# A nanobody against RNA polymerase subunit sigma-70

The surface that this nanobody covered on its target, RNA polymerase subunit sigma-70 from Pseudidiomarina, was mostly helical, with aliphatic and aromatic side chains lying among charged and polar ones. Nothing was measured at the bench; all structures and effects on binding came from computation.

Target sequence: MMPDQTQQRYLQLQPHVPGARVLAEQLLNCSQRAADMVQDALEKALTTQHFPAREKTKAWFLQVVRNRCLDELRHLQRLTNDTDLAEPAAETWSAERQQQQNLVQRALAQLSAEQRDLLVLREFNDCSYADIAIIMGIPAGTVMSGLHRARLALRHKLQRQMGVDHEPTN

Starting nanobody: QVQLQESGGGLVQAGGSLRLSCAASGSLSRFYSLGWYRQAPGKQRELVAVIVLGLIAYADSVKGRFTISRDNAKNTVYLQMDSLRPEDTAVYYCNAQEKGINGQQYWGQGTQVTVSS

Predicted complex (target, then binder):
């Protein structure tokens, strides 16, 4: 008995869902919206007539997720006619609200969204330069130089924050 | 759930070396940040070494003396500490942060490092 084609596709996509979720969260800065976008991409992938060959599945799926997130961002920005000053997104922090934990998040937040994309795709999703070029729609040479600059930027932001003197309050 | 367990702390003379280990109960691949923090008496907990998205960074106070590394096959993070000074005396904590901006953080229980002069 042959397995259902939908089940076979799910098994091929499942390993990439955690990485896709991280990509969506860094793009949208919203856990629920990111989960919705990854779910939408999964549903599209399970029903499409253009499912890619196995060796292209990761890059294709991440591209679908990324494009869905970018469409969502464009939609949200179109709804905003006076865009400023407002940034107090309701971020909830755990009870371990340590100042040191925020150093890593602060360093990442100081990078451009494109720089975070490059780093997440390369280092977390283990995408090749060619895959990243496809996913982001940029030339492969741009991927290499962009990653170099993103790595330098992240290192400098982290080192500056880690070098700050922290003294006990009396 | 993920558990982190530090080991390798102890008493050492100034100029000596220690290697701390942090064993995770699950795969390290679920984390985008793996790091070592320390807290000395009367001070705030500070980040001393971190691997973030594959990039390694060190606090200025330990740069050149400490080396962070990971072994994915063993689900273990290491901190090699060389040229130890009395100022390095602290409880050292392993930290891991799950992927995502709002990802869960995990802490070990800490291991004491004491450097005598």
């Amino acid at each position: 008995m042959m397995p259902d084609q939908t089940q076979q596709r799910y098994l091929q996509l499942q390993p990439h869902v955690p990485g896709a979720r991280v990509l969506a969260e860094q793009l949208l800065n919203c856990s629920q919206r990111a989960a919705d976008m990854v779910q939408d991409a999964l549903e599209k992938a399970l029903t499409t007539q253009h499912f890619p060959a196995r060796e292209k599945t990761k890059a294709w799926f991440l591209q679908v997720v990324r494009n869905r997130c970018l469409d969502e961002l464009r939609h949200l920005q179109r709804l905003t006619n006076d865009t400023d000053l407002a940034e107090p997104a309701a971020e909830t922090w755990s009870a371990e609200r340590q100042q040191q934990q925020n150093l890593v998040q602060r360093a990442l937040a100081q990078l451009s969204a494109e720089q975070r994309d490059l780093l997440v795709l390369r280092e977390f999703n283990d995408c090749s330069y060619a895959d990243i070029a496809i996913i982001m729609g940029i030339p492969a040479g741009t991927v290499m130089s962009g990653l170099h600059r993103a790595r330098l930027a992240l290192r400098h932001k982290l080192q500056r924050q880690m070098g700050v003197d922290h003294e006990p309050t009396n | 759930q993920v558990q982190l367990q530090e080991s390798g702390g102890g008493l050492v003379q100034a100029g000596g070396s220690l290697r701390l280990s942090c064993a995770a109960s699950g795969s390290l691949s679920r984390f985008y940040s793996l790091g070592w923090y320390r807290q000395a008496p009367g001070k705030q907990r500070e980040l001393v070494a971190v691997i973030v998205l594959g990039l390694i960074a060190y606090a200025d106070s330990v740069k050149g003396r400490f080396t962070i590394s990971r072994d994915n096959a063993k689900n273990t993070v290491y901190l090699q500490m060389d040229s130890l000074r009395p100022e390095d005396t602290a409880v050292y904590y392993c930290n891991a942060q799950e992927k995502g901006i709002n990802g869960q953080q995990y802490w070990g229980q800490g291991t004491q490092v004491t450097v005598s002069s």

Residues are numbered sequentially along each chain, not by an antibody scheme. At the start, the binder's CDR1 lay against target V104, L108 and F124, while CDR2 spanned target V104, L119, E123, F124, L154, R155 and L158. CDR3 reached target E25, Q26, Q105 and F124, and framework L47 met target M162. Each variant was made from the best design so far, the incumbent, and compared with it.

1. The Y32L/G100R variant seemed, in the model, to bind about as strongly as the incumbent. In CDR1, Y32 had rested against target V104, L108 and F124, of which the smaller leucine kept only F124. In CDR3, G100 had grazed target V22, whereas arginine brought a like charge near target R21. Binder L55 also traded target R155 for R151. The apparent drawbacks carried no clear net cost, and the starting design stayed.

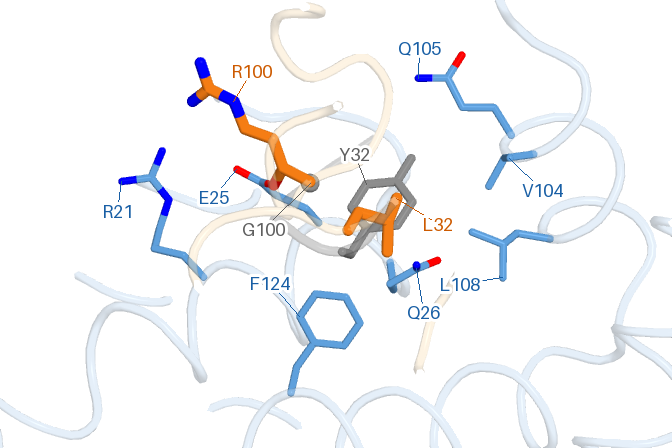
Y32L/G100R, with old side chains in gray, new ones in orange, and target residues, including R21, V104, L108 and F124, in blue. Throughout, dashed lines are the polar contacts of just the one model drawn; the discussion ignores those that don't recur across predictions.

2. With S33F/G100H installed, the nanobody was predicted to be an equivalent binder. CDR1 position 33 touched target V104 as either serine or phenylalanine, and H100 found no lasting partner. The pose shifted, adding a backbone hydrogen bond between binder Y58 and target Q159 while separating binder Y32 from target L108. Gain and loss may have cancelled, and neither substitution was kept.

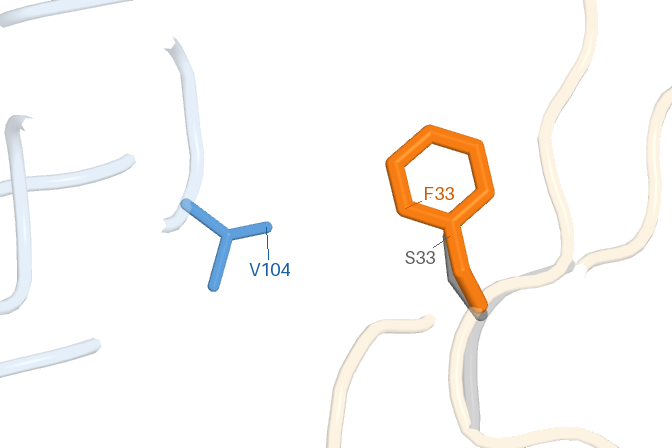
S33F beside target V104, with the old binder laid onto the new pose.

3. Y32R/L55K was predicted to strongly disfavor complex formation. Y32 had covered target V104, L108 and F124, and L55 in CDR2 had lain against target L154 and R155. The variant could not be placed reliably, so its contacts were unknown. Burying charge against nonpolar side chains is costly, and lysine may also have been repelled by target R155, but neither effect was isolated. The pair was discarded.

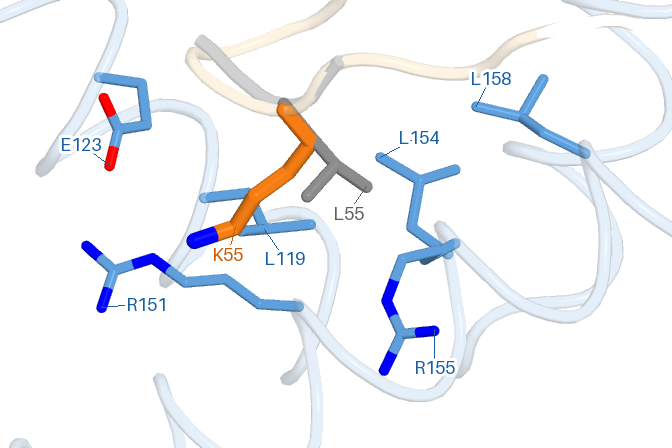
L55K near target R151, L154, R155 and L158, with the variant laid onto the earlier design's pose.

4. When A57V was put into the binder, predicted affinity rose. This CDR2 alanine had only brushed target L158 and M162, whereas valine settled against L158. Next door, binder I56 gained a backbone hydrogen bond to target R155, although binder V52 lost target L158. The added methyl groups plausibly filled space beside the target leucine, and the branched side chain may have steadied the local backbone. A57V was carried forward.

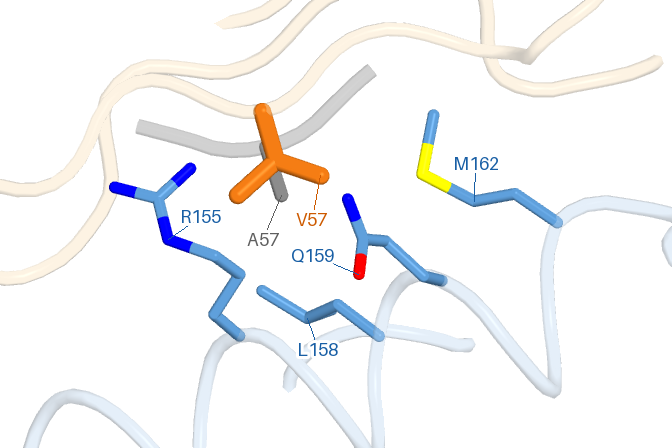
A57V among target R155, L158, Q159 and M162.

5. In silico, the V52I/L53D variant's affinity declined sharply relative to the incumbent. In CDR2, V52 had contacted target V104 and L154, and L53 had nestled among target L108, L119, E123 and F124. No dependable pose emerged afterward. Aspartate would have placed a negative charge in largely nonpolar surroundings next to target E123, a likely source of trouble, though the extra bulk of I52 could have contributed. Both were dropped.

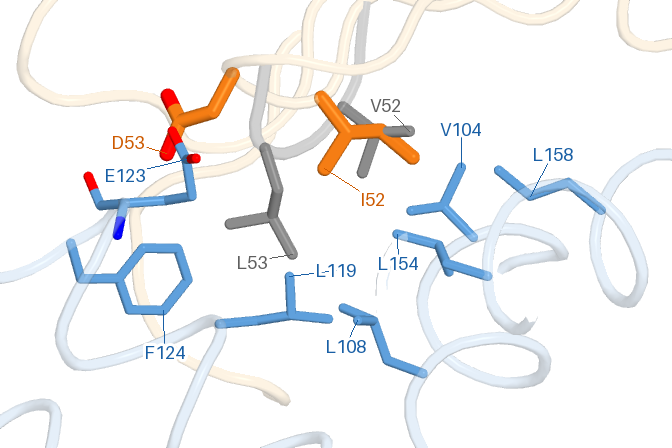
V52I/L53D laid onto the earlier design's pose, with target residues including V104, L119, E123, F124 and L154.

6. Y32W/S33G rendered the binder neither more nor less potent in modelled binding. In the incumbent, Y32 touched target L108 and F124; tryptophan kept these and added target V104 and Q105. Position 33 remained at the fringe of target V104. Binder V52 and V57 also gained contacts, while binder Q105 lost its hydrogen bond to target N102. Broader contact thus brought no evident benefit, and the incumbent stood.

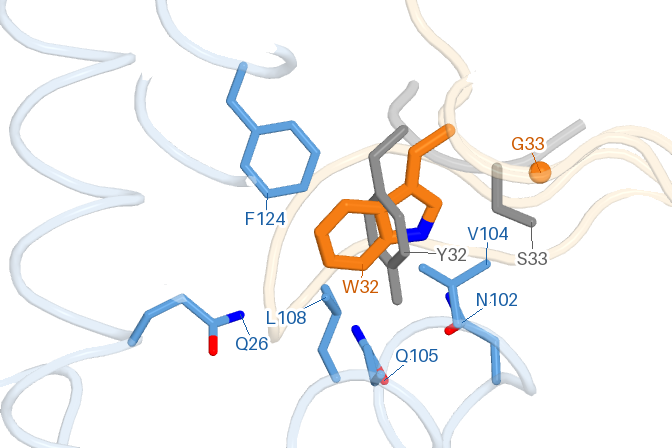
Y32W/S33G with target residues including V104, Q105, L108 and F124.

7. The V57S/K99L variant appeared, by prediction, to bind more strongly than the incumbent. Serine preserved the contact with target L158 and added a hydrogen bond to target Q159. In CDR3, K99 had leaned on target F124, whereas leucine met target V22. Binder V52 regained target L158, but binder L53 left target F124, binder I101 left target E25, and the backbone bond from binder I56 disappeared. Either the new hydrogen bond or the removal of charge from a nonpolar neighborhood could explain the gain. Both substitutions were carried forward.

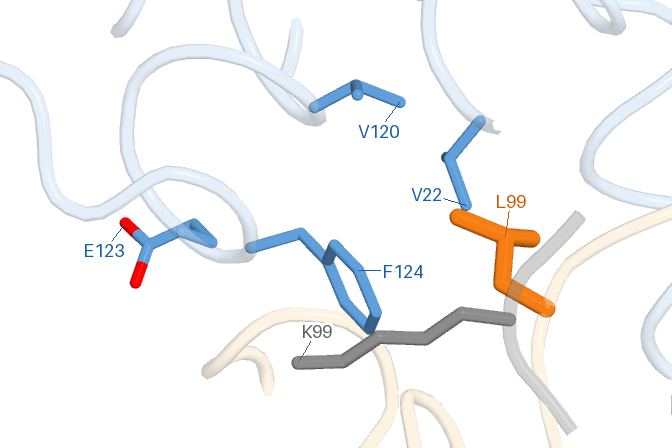
K99L near target V22, V120, E123 and F124.

8. With F31I/I101Y installed, the design was expected to bind no better or worse. CDR1 position 31 only skimmed target F124 with either side chain. In CDR3, I101 had contacted target N29 and C30; tyrosine lay against target N29 and W93 and made a backbone hydrogen bond to target R97. Binder R30 gained a salt bridge with target E25, and binder K63 a hydrogen bond to target Q159. Such polar pairings may only have repaid the cost of displacing water. The incumbent was retained.

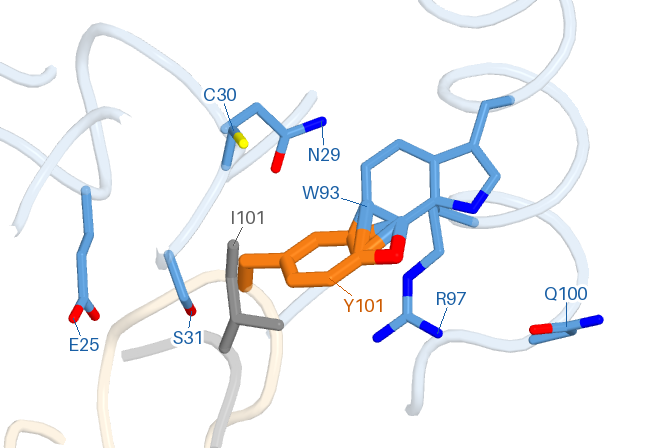
I101Y with target residues including N29, C30, W93 and R97.

9. S57V/L99F likely favored complex formation, according to the model. Restoring valine gave up the hydrogen bond to target Q159 but kept target L158, and the backbone bond from binder I56 to target R155 returned. Phenylalanine retained leucine's contact with target V22 and extended to target Q26 and V120. Binder V52 gained target L108, and binder L53 recovered target F124. This new incumbent differed from variant 4 only at position 99, so the successive gains suggested that an aromatic ring suited that site better than lysine.

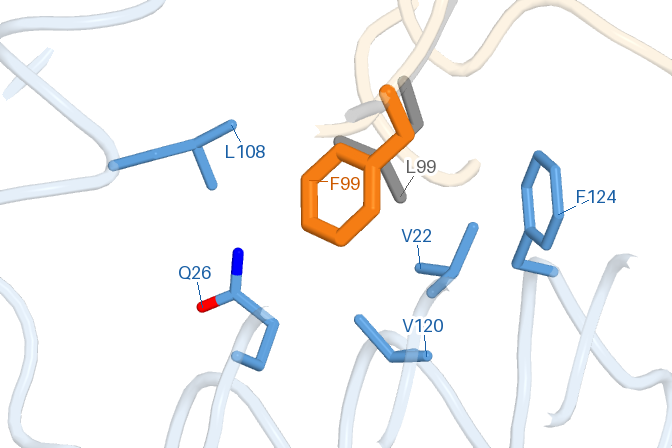
L99F among target V22, Q26, L108, V120 and F124.

10. When Y58F/Q104R went into the binder, computed affinity held. CDR2 position 58 made only glancing contact with target M162, with or without its hydroxyl, and binder position 104 in CDR3 had no persistent partner as glutamine or arginine. Both side chains probably lay too far out to matter much, and neither substitution was adopted.

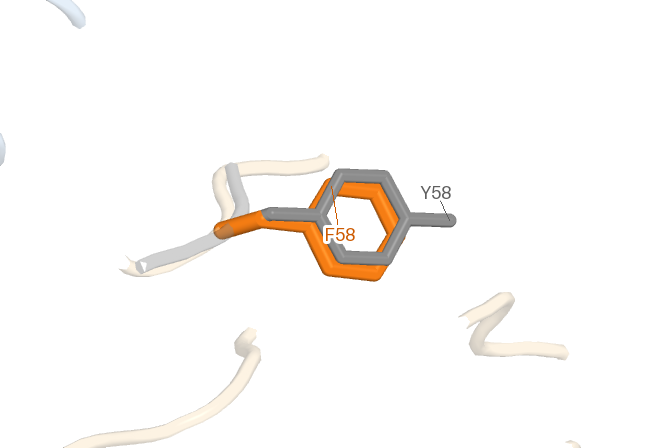
Y58F, with no target residue close enough to be drawn.

11. In silico, the N102G/G103L variant's affinity was on par with the incumbent's. In CDR3, binder position 102 exchanged a faint contact with target S31 for one with target R97. Binder G103 had lacked a stable partner, while leucine lay against target Q105 and formed a backbone hydrogen bond to it. Binder L53 gained target L119 and V120, but binder Y32 lost target V104. Moving the flexible glycine may simply have rearranged the contacts, and the incumbent remained.

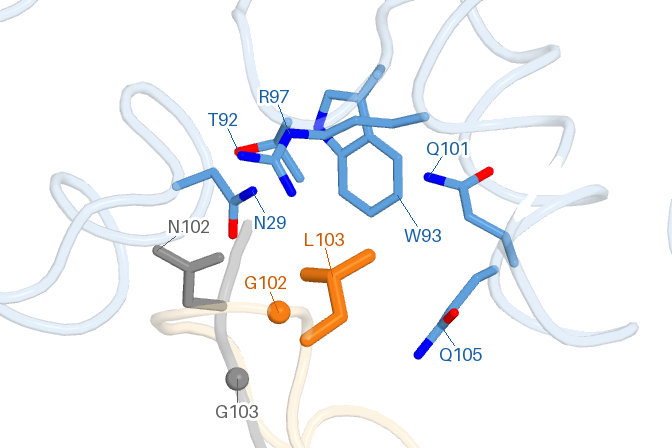
N102G/G103L near target W93, R97, Q101 and Q105, with the old binder laid onto the new pose.

12. Y32I/L53I rendered the binder less potent in predicted binding. I32 kept target F124 but lost target V104 and L108, and I53 kept target E123 while exchanging target F124 for L119. New contacts from CDR3 to target N102 and Q105 did not make up the difference. Leucine at position 32 had shed the same contacts in variant 1 without a net penalty, so isoleucine's branching near the backbone, at either site, may have mattered more. The pair was rejected.

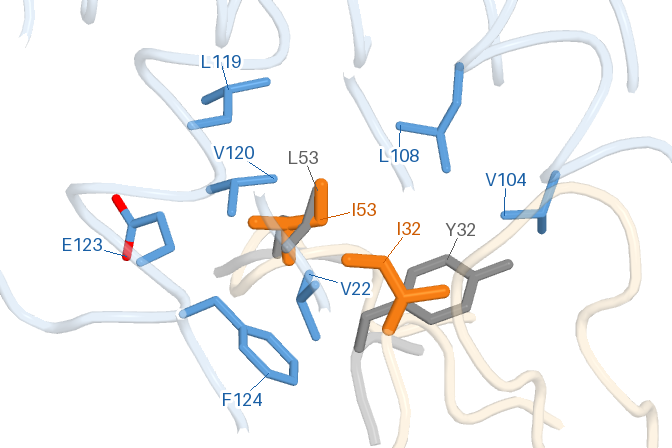
Y32I/L53I with target residues including V104, L108, L119, E123 and F124.

13. The L55M/I101L variant seemed, as modelled, to bind less strongly than the incumbent. Methionine kept target L154 and R155 and added target R151. I101 had touched target N29 and W93, with a backbone hydrogen bond to target E25; leucine kept only N29 and added target R97. Meanwhile, binder V52 lost target L108 and L158, and binder L53 traded target F124 for L119. Looser seating of CDR2 was a plausible cause, though it could not be pinned on either substitution. Neither was kept.

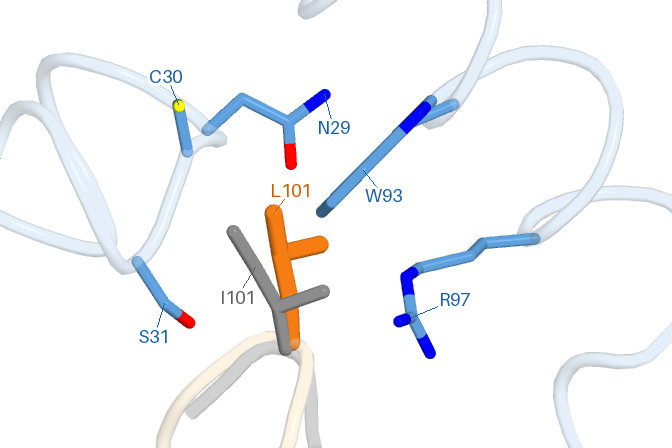
I101L near target N29, C30, S31, W93 and R97.

14. With V52Y/L53F installed, the nanobody was predicted to be a far inferior binder. V52 had been enclosed by target V104, L108, L154 and L158, with L53 alongside against target E123 and F124. The model found no convincing placement for the variant. Two adjacent rings probably demanded more room than this surface offered, even though much of it was nonpolar. The incumbent was unchanged.

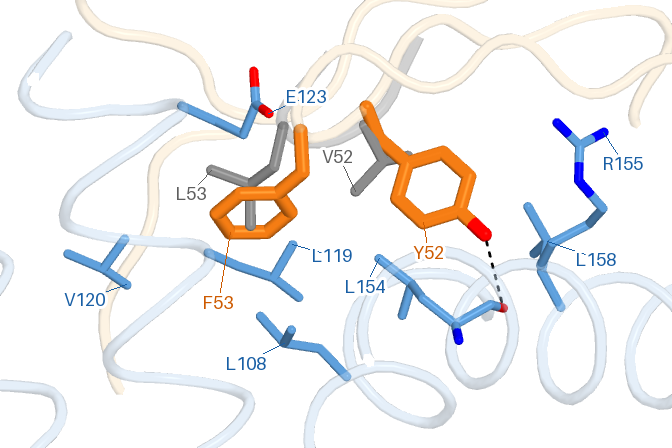
V52Y/L53F laid onto the earlier design's pose, with target residues including L108, L119, E123, L154 and L158.

15. Y32F/I101P likely left complex formation unaffected, going by the prediction. F32 kept target L108 and F124 but lost target V104. Proline gave up isoleucine's contacts with target N29 and W93 and its backbone bond to target E25, merely grazing E25 and target S31. Binder Q97 gained a hydrogen bond to target Q105, and binder F99 reached target F124, which may have compensated. The substitutions were not carried forward.

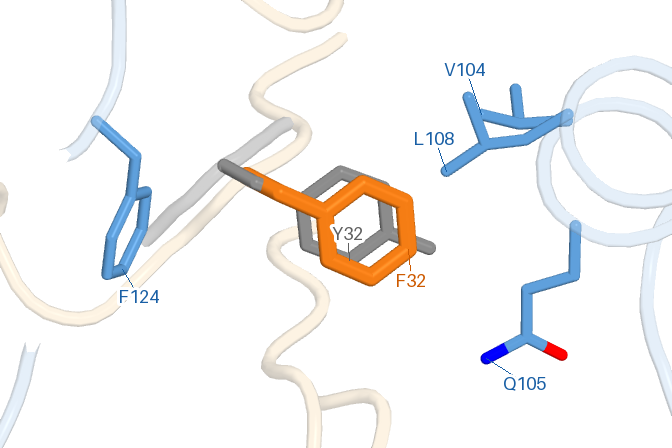
Y32F beside target V104, Q105, L108 and F124.

The best design overall was variant 9, which differed from the start by A57V/K99F. It was predicted to bind far better than the starting nanobody, and its interface was modelled with confidence.

Final nanobody: QVQLQESGGGLVQAGGSLRLSCAASGSLSRFYSLGWYRQAPGKQRELVAVIVLGLIVYADSVKGRFTISRDNAKNTVYLQMDSLRPEDTAVYYCNAQEFGINGQQYWGQGTQVTVSS

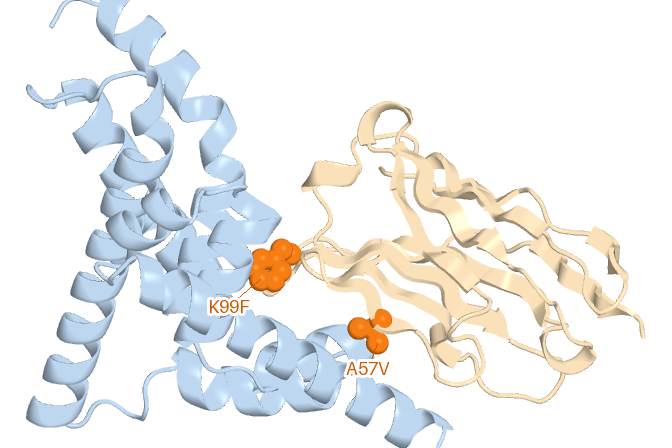
The final complex, with the target in pale blue, the binder in pale orange and the A57V/K99F side chains as orange spheres.

Against this target, the predictions favored a nonpolar core with closely fitted aliphatic side chains in CDR2: V52 among target V104, L108, L154 and L158, L53 against target E123 and F124, and L55 against target L154 and R155. Valine was preferred to alanine at binder position 57, beside target L158, although serine also appeared in an improved design. At binder position 99, the favored residue was phenylalanine, spanning target V22, Q26 and V120. Binder Y32 covered target V104, L108 and F124, and variants with other aromatics or leucine there held level. Around this core, binder L47 met target L103 and M162, binder I101 met target N29 and W93, and binder Q97 and Q105 hydrogen-bonded to target N102.

The predictions argued against introducing charge at binder positions 32, 53 and 55 or crowding rings into 52 and 53. Even conservative pairs involving 53 or 55 lost ground, though all these warnings rested on double substitutions. Variants that altered binder positions 31, 33, 58, 100 or 102 to 104 brought no net gain, so the predictions favored preserving the fit of the core and extending it at 57 and 99 over adding contacts at the rim.